The target is cytidine deaminase from Pseudomonadota.

Target sequence: MKPVETNGTRLTADERALVSAAKRARLRAHAHQSQFKVGAAARYGSEIVLGCNVESDSYGLTNCAERTAVFSAHASGVARKGLRMIAVIADSPEPVSPCGACRQVLFEQGGPDLRVIMCNTRGDVRVATLAELLPGGFRLETAPKRRAAATAKPRRATKHGPVHAP

Starting binder sequence: MEEYKREAIDYTVKEYGVSPSEVEIYSVQIEGNNLAIPASIELSEGVYLLLDFIFRRKKGSDRYKLIDVDPFILKN

The predicted pose of the binder on its target:
Amino acid sequence: MKPVETNGTRLTADERALVSAAKRARLRAHAHQSQFKVGAAARYGSEIVLGCNVESDSYGLTNCAERTAVFSAHASGVARKGLRMIAVIADSPEPVSPCGACRQVLFEQGGPDLRVIMCNTRGDVRVATLAELLPGGFRLETAPKRRAAATAKPRRATKHGPVHAP
Amino acid sequence: MEEYKREAIDYTVKEYGVSPSEVEIYSVQIEGNNLAIPASIELSEGVYLLLDFIFRRKKGSDRYKLIDVDPFILKN
């Protein structure tokens, strides 16, 4: 049996429940083109949000299980509780890993410490943080934080120096 | 919901010869017309048998009937 890759020696009860939920979600996947069904279960506070991959005839429109769960959490309002951990499962020789796009979305939503529990349908498990899966992950910086206060009028510009009208 | 958790425990005890205290029940999940009651027993240190108990709502009722028990060995 492979050891857990993170500092945990064994999955917690919470993590086992998440694997169970991901396994159930996988059965609902729409993967008629690849036949590769992926299930995901994301923990937001005390809530579990499920996802499964949904393939489109246009592969650019295909959504992975992880993103489906994250999008559903936002649509339902559960996302405000914070993404704490996510489990993914597929029928693969090694525990399935999120793809690069999903790693980036998960990093944005749960940060570098997000625990990712990766499984296959044979019961093999790998656990990692997002930092371990996406070293150097980033979030876009946008316009400066808070609008800068209006500048004092030029003020001090000098008024004209001493005006010496005689 | 307690009655369905009890049913899952009783099944596990009878089927696998464990005591009720060895059966861990996880949170009940409502999934459309189904209730999922995930459970586990520890087979050996770090190896768990996960059991998904799937109950389906009877037509025209607020009662559920067990339709599937899905075992899965998790190798921690």

All structures and outcomes described here are computed predictions rather than measurements, and real binding may differ.

Engineered into the starting binder, E24D+I73E tightens predicted binding. The shorter D24 keeps the binder loop's salt bridge to target R16, while binder position 73 only grazes target R122 and G123 with either side chain. Elsewhere, binder Q29 and S40 gain hydrogen bonds to target R24 and R16, respectively, although some packing on R16 and a salt bridge to target D124 are lost. Neither substitution can be credited alone, and both pass into the incumbent, the best design so far.

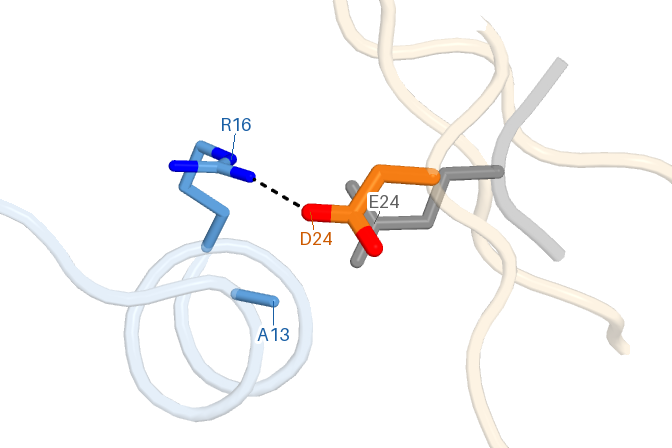
E24D is shown with target A13 and R16, with the old side chain in gray, the new one in orange and target residues in blue. Here and below, any dashes link polar atoms that lie close in one sampled model; a bond that most other predictions lack is treated as absent in the text.

The model indicates that L50K greatly weakens the interface. In the incumbent, L50 on the binder's third strand rests against target R16 and V19; with lysine there, the binder can no longer be placed reliably. A likely reason is that a positive charge is poorly tolerated beside an arginine and a nonpolar valine. Leucine stays.

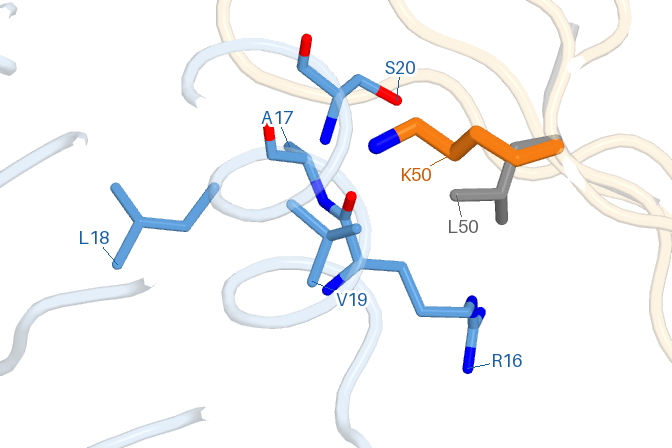
L50K is superimposed on the earlier design's pose, beside target R16, A17, L18, V19 and S20.

With K75R in place, the binder is predicted to roughly match the incumbent. This fourth-strand residue loses its hydrogen bond to the backbone of target R122 and its packing against target G123, but its main chain still bonds to that of G123. That bond, available to either residue, may matter more than the side chain. The substitution is not adopted.

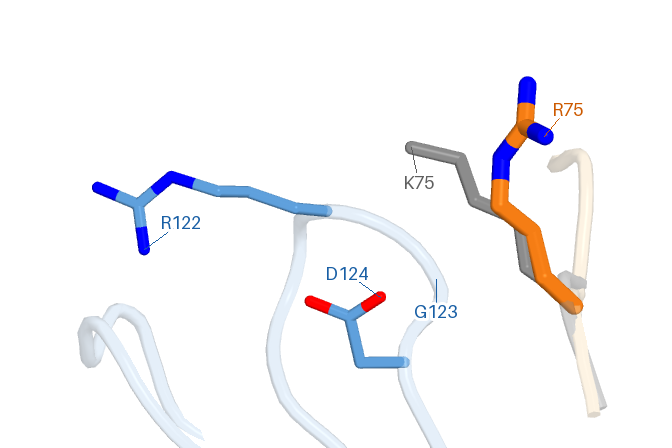
K75R is shown with target R122, G123 and D124.

Introduced into the incumbent, E45R+F72I loosens predicted binding. Binder loop position 45 has no lasting contact before or after. On the fourth strand, F72 lies against target K23, I89, T121 and G123, and the smaller isoleucine no longer reaches I89. Binder Q29 also loses its hydrogen bond to target R24. Poorer filling of the phenylalanine's site is a plausible cause, although the charge reversal may contribute, and both substitutions are dropped.

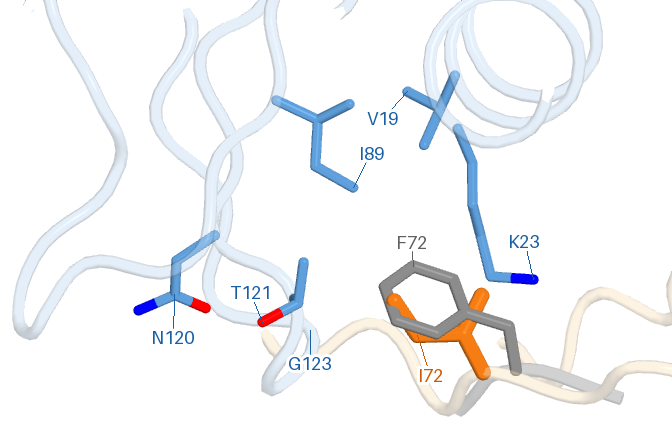
F72I is shown with target V19, K23, I89, N120, T121 and G123.

According to the model, Q29W+D52Y leaves the interface about as strong as before. On the binder's first strand, tryptophan gives up a hydrogen bond to target R24 and spreads over target A17, A21 and I48. On the third, tyrosine trades a salt bridge with R24 for added packing against target S20 and A21. Target R24 also exchanges binder E31 for binder D68 as a partner. New packing may offset lost polar contacts, and the incumbent stands.

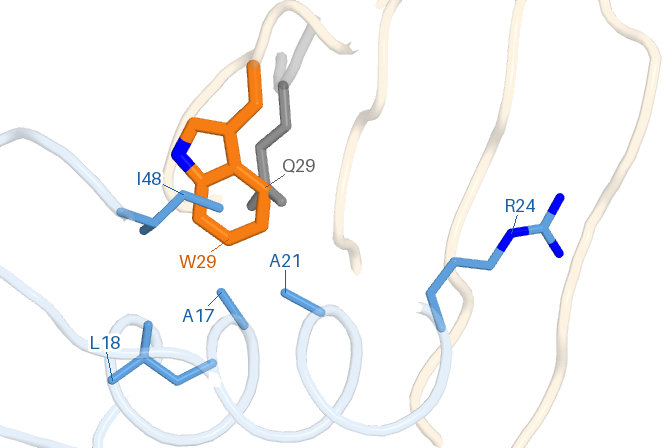
Q29W is shown with target A17, L18, A21, R24 and I48.

Carrying L74E, the binder is expected to fall far short of the incumbent. L74, on its fourth strand, sits against target L11, G123 and V125, a nonpolar patch that probably cannot compensate a carboxylate for the loss of water. The glutamate finds no stable contact and the binder shifts, separating its F72 from target I89 and T121 and breaking the hydrogen bond from its K75 to target R122. Leucine is retained.

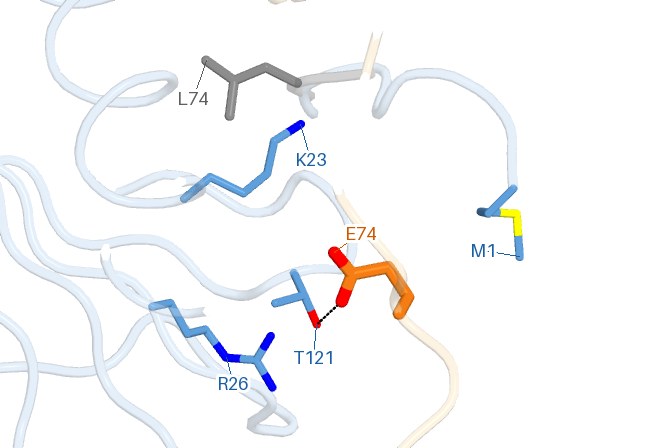
L74E is shown with the old binder superimposed on the new pose, alongside target M1, K23, R26 and T121.

Built into the incumbent, E73D loosens binding in the prediction. Both acids, on the binder's fourth strand, merely brush target R122 and G123, so the contacts do not explain the loss. Aspartate is generally less suited to strands, which may play a part. E73 remains.

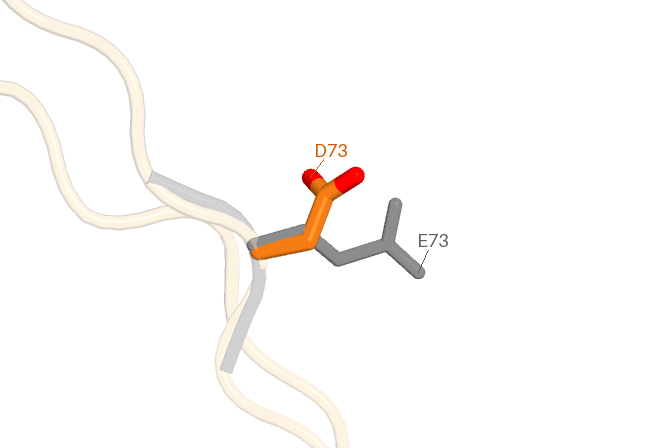
E73D is shown with no target residue near enough to be drawn.

The model finds that Y26D strengthens the interface. In this binder loop, tyrosine lies against target A13, D14, A17 and R43 and hydrogen-bonds to D14 and R43. Aspartate keeps the A17 contact and forms a salt bridge with R43, though it sits near the like charge of D14. Binder Y48 also gains packing against target L11 and a hydrogen bond to its backbone, suggesting that a smaller residue lets this region settle more closely. Y26D joins the incumbent.

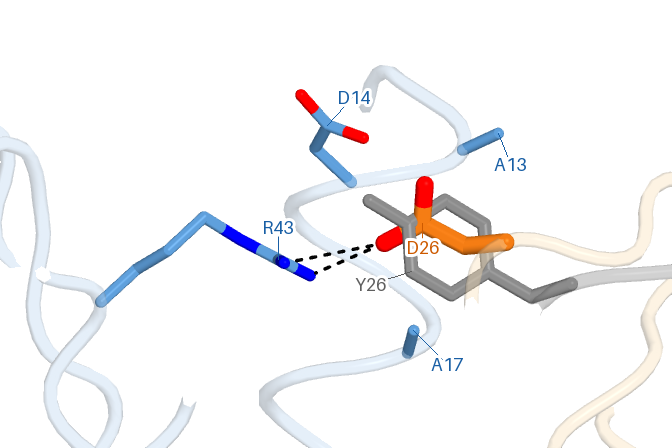
Y26D is shown with target A13, D14, A17 and R43.

With D26T in place, the binder is predicted to outbind the new incumbent. Threonine gives up the contacts with target R43 and A17, instead packing against target A13 and D14 and hydrogen-bonding to the latter. It presumably keeps the advantage of small size while turning a repulsion between acids into a favorable contact. T26 is carried forward.

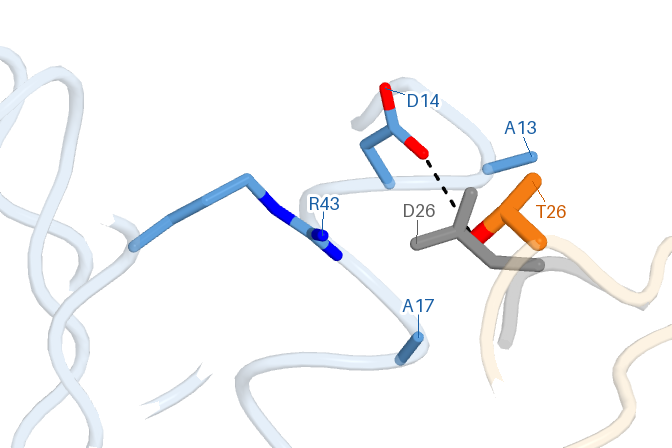
D26T is shown with target A13, D14, A17 and R43.

Engineered into the incumbent, F72H sharply loosens predicted binding. The binder's phenylalanine covers target K23, I89, T121 and G123, whereas the histidine design yields no dependable arrangement of the complex. Histidine is aromatic but smaller and more polar, so the site seems to need a large hydrophobic group, consistent with the earlier design containing F72I. F72 is kept.

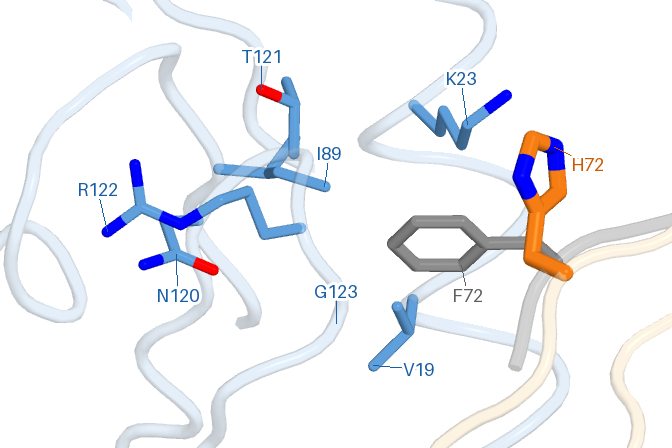
F72H is superimposed on the earlier design's pose, beside target V19, K23, I89, N120, T121, R122 and G123.

In the model, Q29M+D70A leaves the strength of the interface essentially intact. Methionine loses the glutamine's hydrogen bond to target R24 but extends its packing from target I48 to target A21 and L50. Alanine removes the salt bridge between the binder's fourth strand and target K23, while binder S27 gains a hydrogen bond to target R43. The substitutions may each be neutral or may cancel, and neither is retained.

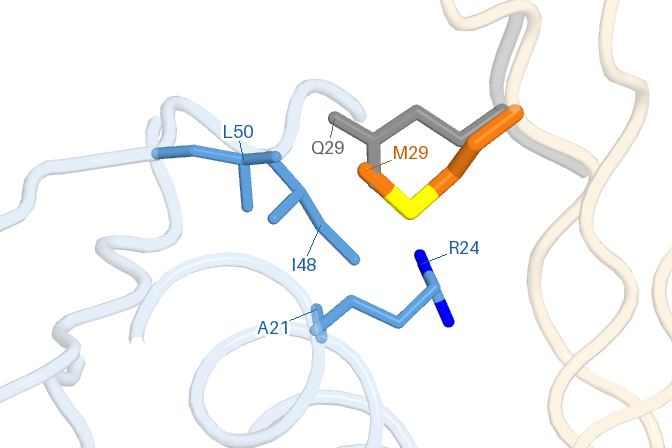
Q29M is shown with target A21, R24, I48 and L50.

Bearing D24Q, the binder is expected to perform about as well as the incumbent. The loop residue still touches target A13 but loses its salt bridge to target R16. That ion pair apparently adds little, as is common where water competes for both charges. D24 stays.

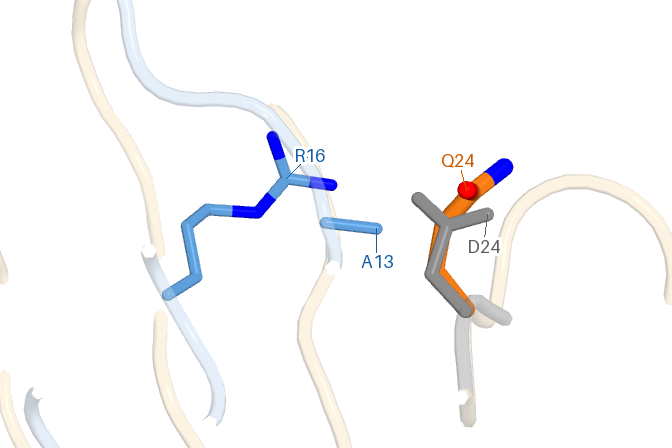
D24Q is shown with target A13 and R16.

Placed in the incumbent, A36D loosens modelled binding. Alanine on the binder's second strand packs against target R24, and aspartate adds a salt bridge to that contact. However, packing is lost between binder E31 and target R24, and between binder Q29 and target I48. Since binder E31 and D52 already pair with this arginine, another acid may simply crowd them. Alanine is retained.

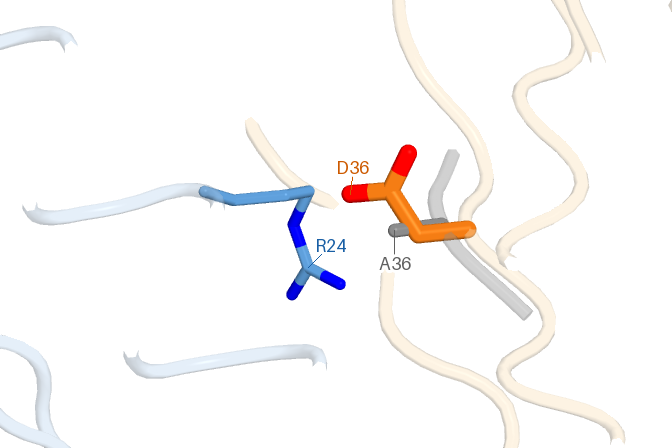
A36D is shown with target R24.

The model suggests that E31R weakens the interface. Glutamate on the binder's first strand forms salt bridges with target R24 and R28 and packs against target R24 and L50. Arginine replaces all of this with a hydrogen bond to the backbone of target I48, probably because the basic patch repels it. The incumbent is unchanged.

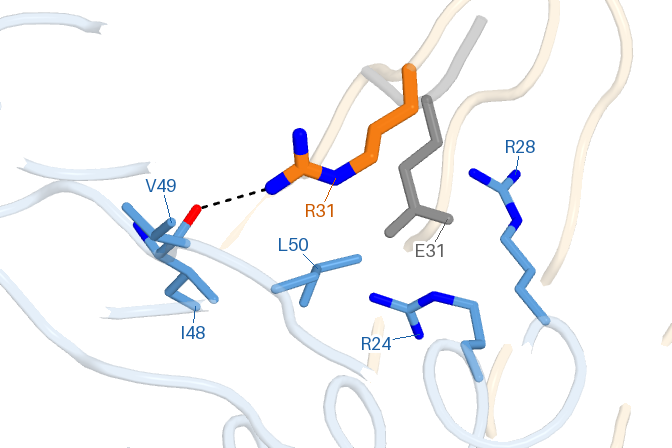
E31R is shown with target R24, R28, I48, V49 and L50.

With N76R in place, the binder is predicted to be on a par with the incumbent. Its terminal asparagine rests on target T9, whereas arginine only skims target N7, T9 and V125. This peripheral position seems to contribute little with either residue, and the substitution is set aside.

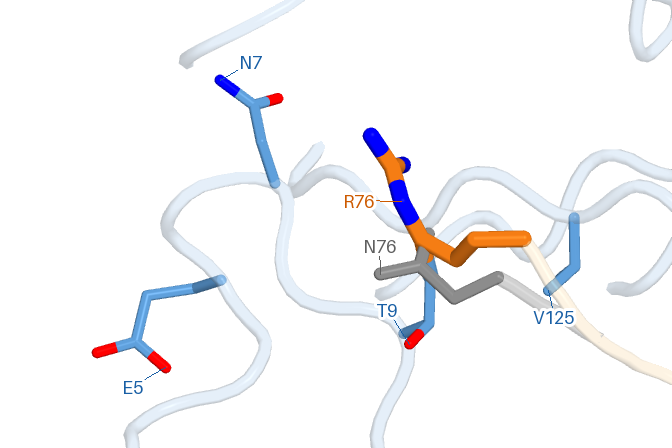
N76R is shown with target E5, N7, T9 and V125.

The best design overall is therefore E24D+Y26T+I73E. It is predicted to bind far better than the starting binder, and its interface is modelled with confidence.

Final binder sequence: MEEYKREAIDYTVKEYGVSPSEVDITSVQIEGNNLAIPASIELSEGVYLLLDFIFRRKKGSDRYKLIDVDPFELKN

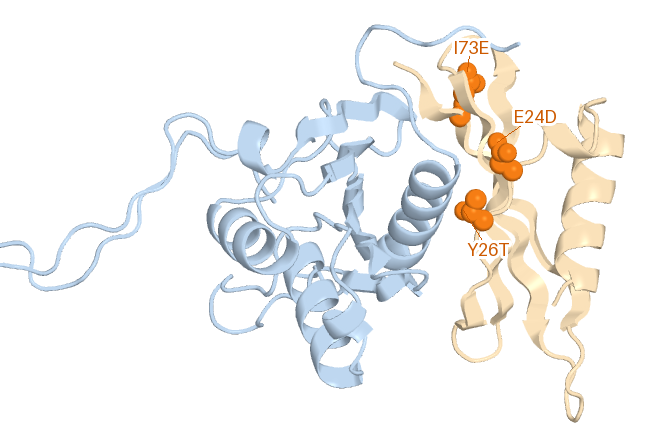
The final complex is shown with the target in pale blue, the binder in pale orange and the side chains that differ from the start as orange spheres.

Above all, the predictions favor hydrophobic side chains at three binder positions: leucine at 50 against target R16 and V19, phenylalanine at 72 against target K23, I89, T121 and G123, and leucine at 74 against target V19 and G123. Around these, they favor glutamate at binder position 31, facing target R24 and R28, and a small, neutral hydrogen-bonding residue such as threonine at 26, beside target D14. Binder positions 24, 75 and 76 tolerate the alternatives tried, with 75 keeping its backbone bond to target G123, while 29, 52 and 70 accept paired substitutions that trade polar contacts for packing.

The same predictions argue most strongly against a charge at binder position 50 or 74, or a more polar ring at 72. They also disfavor a positive charge at 31, aspartate in place of glutamate at 73, and an extra acid at 36, where target R24 already has partners.